Designing a minibinder for a bacterial AhpC/TSA domain protein

The binder covers a largely hydrophobic surface on a bacterial alkyl hydroperoxide reductase subunit C/thiol specific antioxidant domain-containing protein. A loop and adjoining helix offer hydrogen bonds, while another helical stretch presents leucine and aromatic side chains. All structures and binding effects here are predictions from assessing computer-built interfaces, not measurements.

Target: MRYWRVPSPITSLVLFAIAQLWGACGTTKAQAPTLRPASTSRLELTVSRLGGGTLALGALRKQVVVLTLFTTWSLRAQAETSRFNQIAARYAGKGVVVVGVALQRRGRALVKTYVDFVGLRFPVGIADPEDLRLVGALGLTKRVPRTLLYDQRGHLRQDHSAGQTDFPRLIEGIGKLLRSGAPPLVQRRSP

Starting binder, 65 residues: MTIEEVADILKREGAPDKVIKFLLSFGDDYTANIMENENGFLVYVFLKGADEPAVTIKLRYEERR

Predicted complex (target, then binder):
């Protein structure tokens, strides 16, 4: 018996040909804006960093922040890891930071071992899910994984709190924020 | 089940050494459970006495020829 990633290329080919015969009924939902209006508060939160020290999330101004909240026992969060690694790699040095926070009161060593095993390739913090500072900054997290998208000024623009991340919508939101936050510097300064 | 018993099952099933080493890194304060489904295995690691897992792992079958 072998353990591999599940291949899907055959399924993709067959579905491609047949899907043209289907109606587009799945696209009748009302269009929601990709970005909610900027929140009235800004992200202000410091959490313990897994490798030592702290992660001051309020210090990430001028960058789009993708914050993903997980636990070491959430299979759905584990399944999202490769997508967040890909986002971190795609936007490296391009004004986007991916940060993970394990919502666990204890178990720093266990979280570190898990992070190394699963292969998270972005900064990871750890926080008590019932910490009043955490709840005040993010609201109560009812389901894990939860992913929050903050703009360059620290305002919340997406909240994926239904227990999974809508990656197409997240990627579109990141793109919109980068276009609005990184225009050519023609207007402010003629260096 | 013990961590060692689950690791032995996975070893006989051909799981990668990385998975076996990860499971064996848990000490005697932990137990484990394993379930097979059509896509692979689900492994649950518990601190003894806990009613929730401390870690879950999804292992997927892949076809290699």

The binder's third strand hydrogen bonds to target T72, W73 and Q78, and its second helix lies against target L110, T113, Y114 and F117. Each round modifies the best design so far.

Round 1. What does Y44F do in the binder's second strand?

Prediction: The variant underperforms in silico. Y44 has no steady target contact, yet removing its hydroxyl leaves the binder's placement uncertain. The contacts do not explain why.

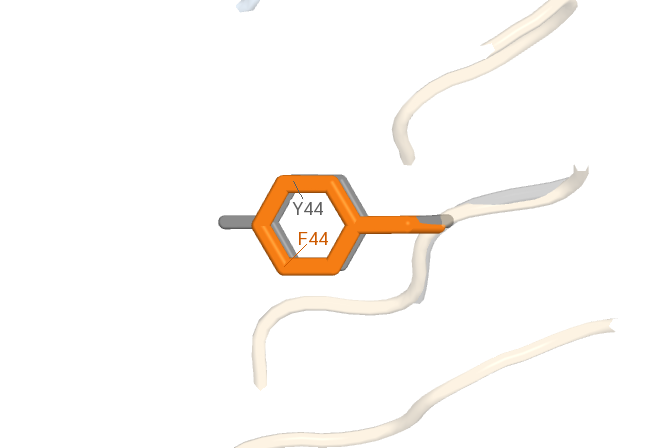
Y44F, with no target residue near enough to draw; close-ups show old side chains gray, new ones orange and target residues blue. Dashes in these pictures mark polar contacts in a single prediction; the discussion ignores those that don't recur across predictions.

Round 2. How does K58V+E62P, in the third strand and following loop, fare?

Prediction: The pair is expected to reduce affinity. Binder K58 hydrogen bonds through its backbone to target Q78, while E62 has no regular partner. The variant cannot be docked reliably; either branched valine or rigid proline might disturb the strand's end.

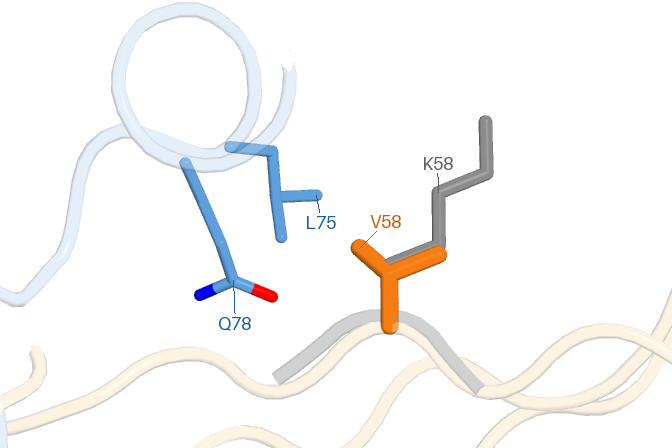
K58V overlaid on the earlier pose, beside target L75 and Q78.

Round 3. What follows from V19D in the second helix?

Prediction: The modelled interface deteriorates, and no dependable binding arrangement emerges. Valine rests against target F117, so aspartate probably puts a charge where a nonpolar group is favored.

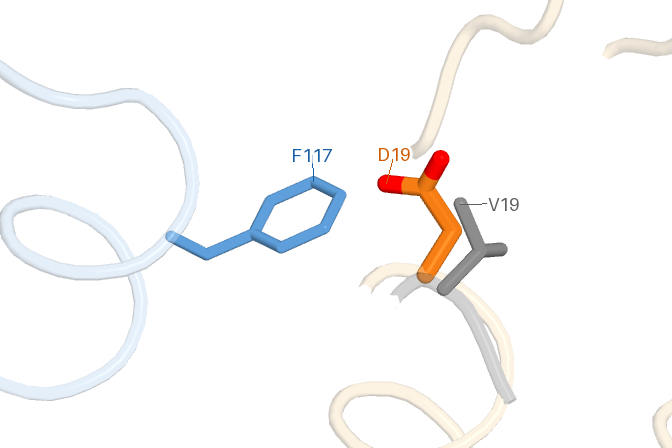
V19D overlaid on the earlier pose, beside target F117.

Round 4. What about P16I+K18I, in a loop and the second helix?

Prediction: This is a poorer predicted binder, with uncertain placement. Binder K18 touches target F117 and hydrogen bonds to its backbone, a bond isoleucine's side chain cannot make. P16 has no lasting contact, but losing its rigidity could also matter.

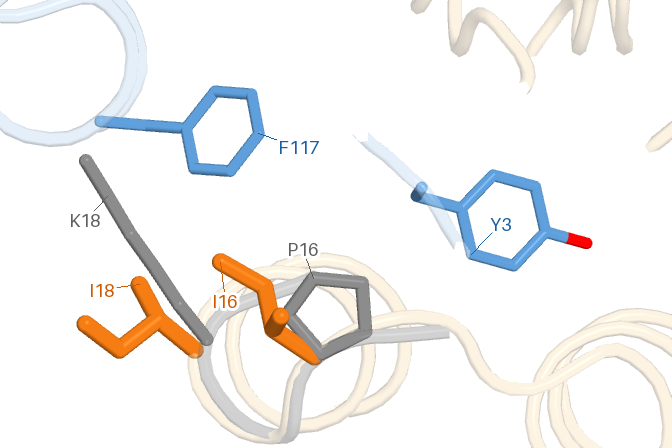
P16I+K18I overlaid on the earlier pose, with target Y3 and F117.

Round 5. How does the loop substitution A15S affect the design?

Prediction: It is predicted to destabilize the complex. A15 does not consistently touch the target, so contacts cannot explain the variant's unreliable docking. The starting design stays in place.

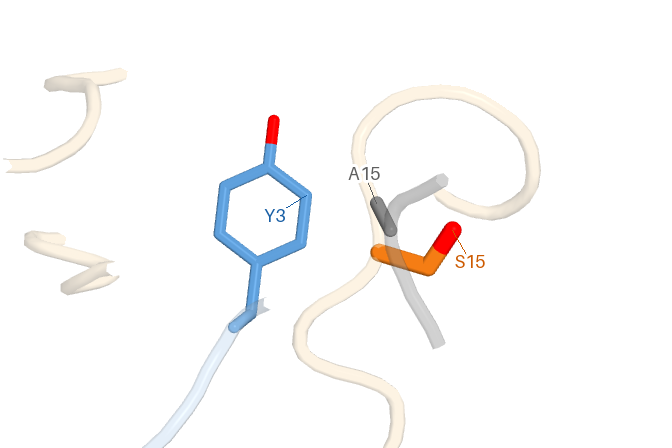
A15S overlaid on the earlier pose, near target Y3.

Round 6. What happens with F22Y+E52T, in the second helix and a loop?

Prediction: The pair outperforms the starting design by a wide margin in silico and is carried forward. The binder shifts, with Y22 covering target T113, Y114 and F117 as phenylalanine did. Binder E52 grazes target W73, whereas T52 has no steady contact. The added ring hydroxyl or the removed charge may favor the new position, but their effects cannot be separated.

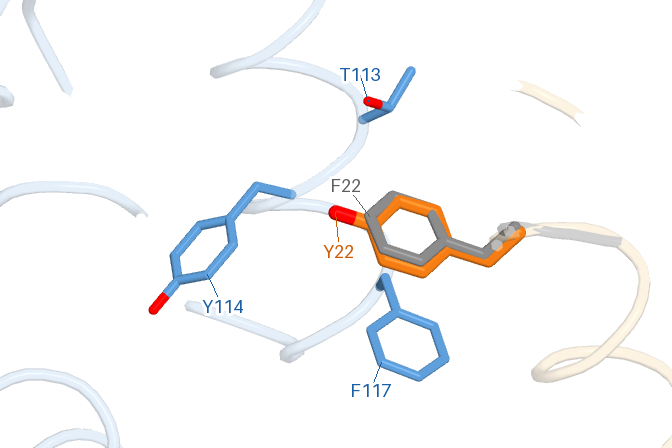
F22Y with target T113, Y114 and F117, the old binder overlaid on the new pose.

Round 7. How does the third strand respond to I57V+K58A?

Prediction: The modelled interface deteriorates. The binder moves, although position 57 still meets target F117 and the backbone at 58 still bonds to target Q78. Shortening either side chain may loosen the fit.

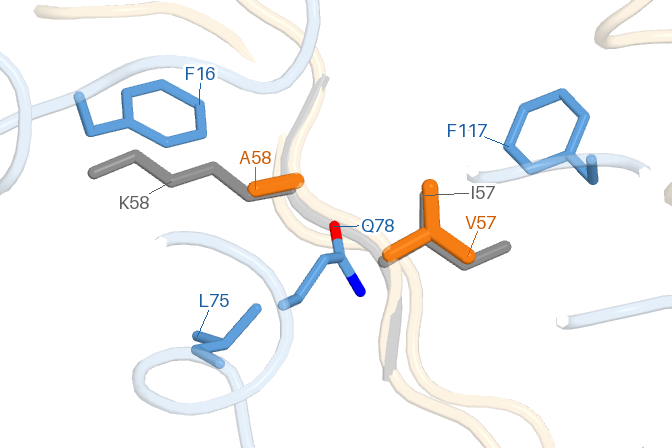
I57V+K58A with target F16, L75, Q78 and F117, the old binder overlaid on the new pose.

Round 8. What does V19A do in the second helix?

Prediction: Expected affinity is about unchanged, and the substitution is not adopted. The binder shifts, and alanine retains valine's contact with target F117. Considered alongside V19D, this suggests that nonpolar character matters more here than size.

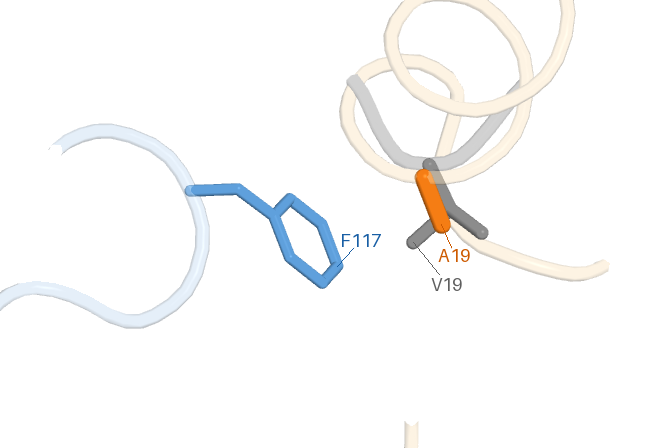
V19A beside target F117.

Round 9. What comes of A54I in the third strand?

Prediction: The variant underperforms in silico. It keeps the backbone hydrogen bond to target T72 and adds contact with target L110, but the binder moves. The extra bulk may displace it from a better fit, so an added contact need not be a gain.

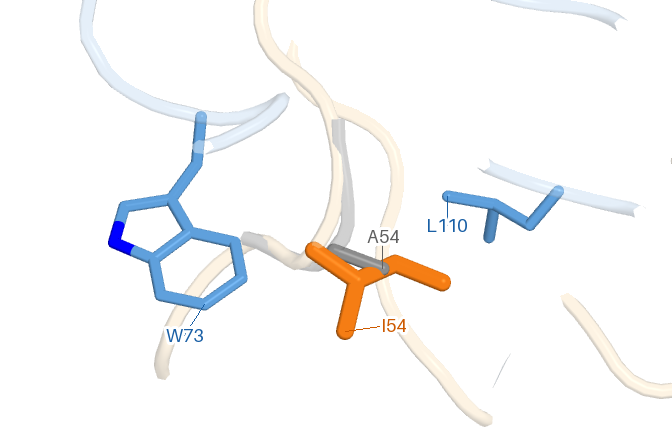
A54I with target W73 and L110.

Round 10. How does E38M+I57V, in a loop and the third strand, compare?

Prediction: It is expected to reduce affinity. Neither residue at binder position 38 steadily engages the target, and V57 still touches target F117. Both pairs containing I57V lose ground, hinting that isoleucine fills this space better, though neither isolates it.

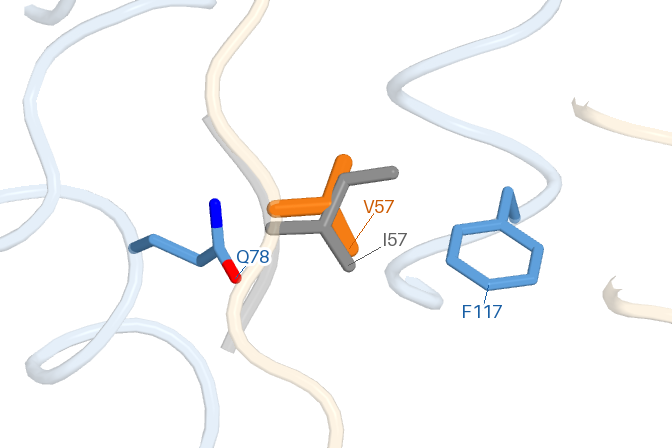
I57V with target Q78 and F117.

Round 11. What is the effect of T56S in the third strand?

Prediction: The modelled interface improves, and serine is kept. Like threonine, it pairs backbone to backbone with target T72, hydrogen bonds to the backbone of W73, bonds through its own backbone to Q78, and touches W73 and L75. Binder Y44 now also reaches target L75. Removing a methyl group may let the sheet settle closer while preserving the hydroxyl.

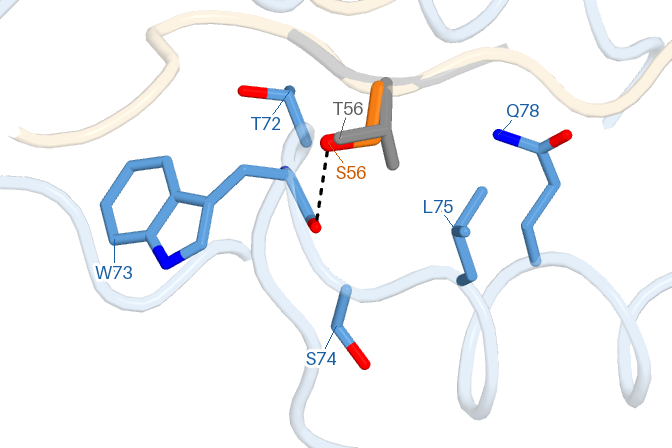
T56S with target T72, W73, S74, L75 and Q78.

Round 12. What about F26Y+A54N, in the second helix and third strand?

Prediction: This is a far poorer predicted binder. Beforehand, binder F26 leans on target L110 and the A54 backbone bonds to target T72; afterwards, the binder cannot be placed with confidence. Added polarity or bulk near the leucine may be responsible, from either substitution.

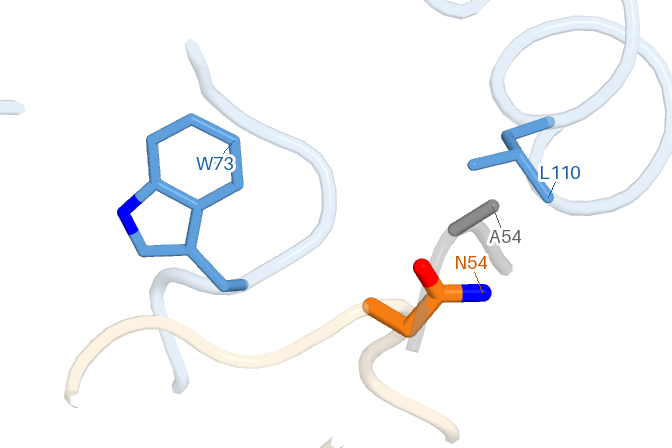
A54N with target W73 and L110.

Round 13. How does Y22I+I57M, in the same helix and strand, fare?

Prediction: The pair is predicted to destabilize the complex greatly. Both original residues meet target F117, and Y22 also covers target T113 and Y114. The variant has no reliable bound arrangement, perhaps because isoleucine cannot replace a broad ring or because flexible methionine fits poorly.

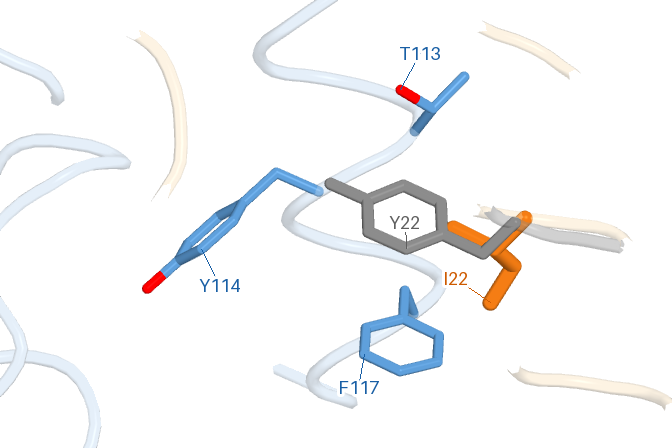
Y22I overlaid on the earlier pose, with target T113, Y114 and F117.

Round 14. What does V19A+K58M do to that helix and strand?

Prediction: It is expected to enhance affinity and becomes the best design so far. Binder A19 still touches target F117. M58 keeps the backbone bond to target Q78 and adds contacts with target L75 and A79, a nonpolar patch suited to methionine. Since V19A alone is neutral in an earlier design, K58M is the likelier source of the gain.

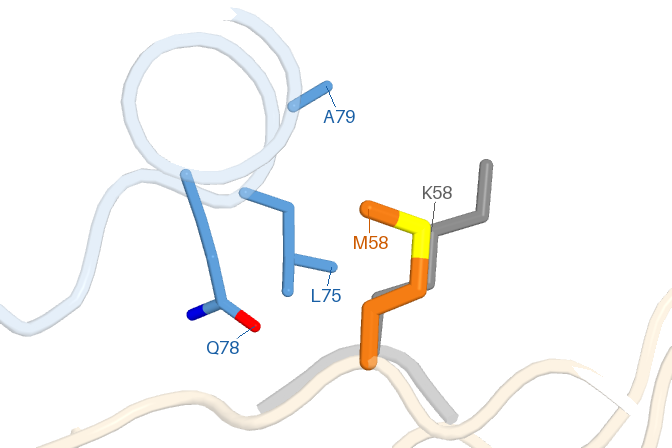
K58M with target L75, Q78 and A79, the old binder overlaid on the new pose.

Round 15. What follows from Y44F+A54E in the second and third strands?

Prediction: The pair underperforms in silico. Position 44 still touches target L75, position 54 keeps its backbone bond to target T72, and binder I57 gains contact with target Y114. These contacts do not explain the loss, although both positions also respond poorly to single substitutions in earlier rounds.

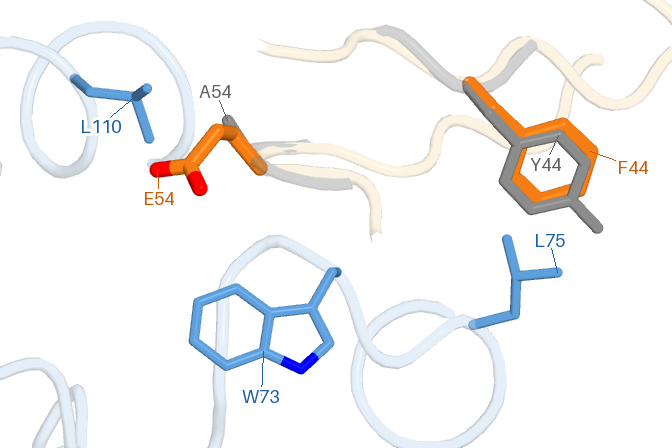
Y44F+A54E with target W73, L75 and L110.

Round 16. How does L42M in the second strand compare?

Prediction: The modelled interface is about as good as before, and leucine stays. Both side chains lie against target L75, suggesting that either hydrophobic shape serves.

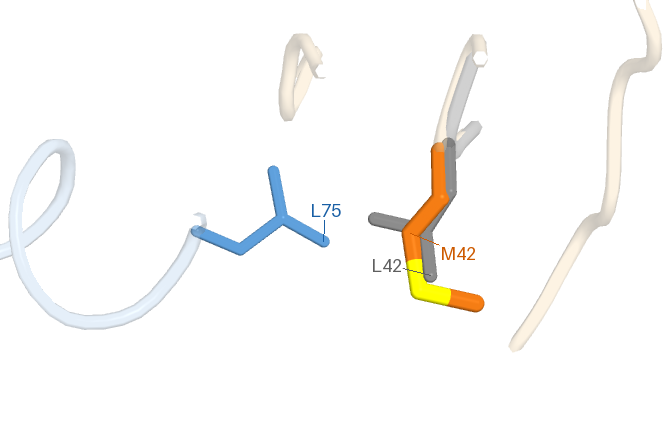
L42M beside target L75.

Round 17. What happens with L59A+E63S, in the third strand and following loop?

Prediction: The result is a poorer predicted binder. Alanine loses leucine's faint contact with target F117, while position 63 has no steady partner either way. The binder shifts: Y22 gains hydrogen bonds to target T113 and the Y114 backbone, and binder T52 meets target W73. These gains leave the decline unexplained, though L59 might support the binder's fold.

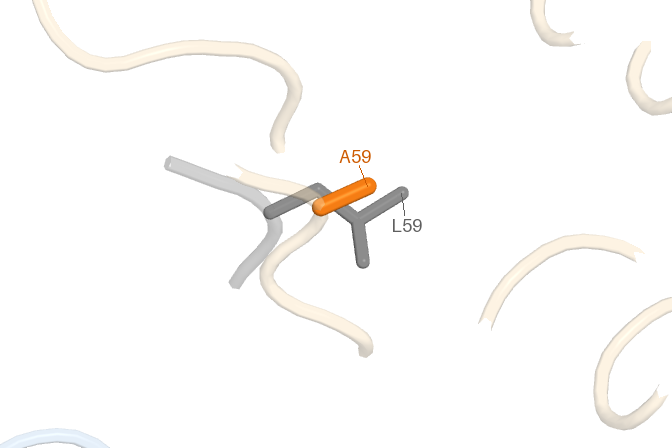
L59A, the old binder overlaid on the new pose, with no target residue near enough to draw.

The overall best design, from round 14, carries V19A+F22Y+E52T+T56S+K58M. It is a far better predicted binder than the start, with a confidently modelled interface.

Final binder: MTIEEVADILKREGAPDKAIKYLLSFGDDYTANIMENENGFLVYVFLKGADTPAVSIMLRYEERR

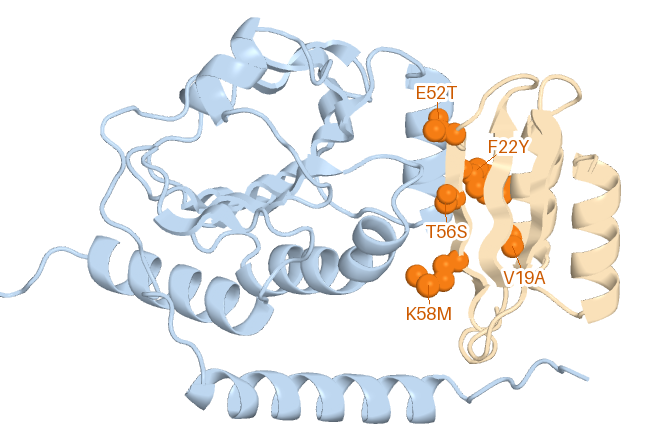
The final complex, with the target pale blue, the binder pale orange and side chains that differ from the start as orange spheres.

The predictions favor a binder strand whose backbone at positions 54, 56 and 58 hydrogen bonds to target T72 and Q78. Small side chains suit this strand near the target loop, with alanine at 54 and serine at 56. Methionine at 58 covers target L75 and A79, joined at L75 by binder Y44 and leucine or methionine at 42.

Around target F117, the favored binder has lysine at 18, a small nonpolar residue at 19, an aromatic ring at 22 and isoleucine at 57, while binder V55 covers target L110 and Y114. Evidence for positions 18, 22, 57 and 58 comes only from paired substitutions. The predictions argue against aspartate at 19, larger residues at 54, removing the Y44 hydroxyl, and assuming that a position without target contacts, such as A15, is free to change.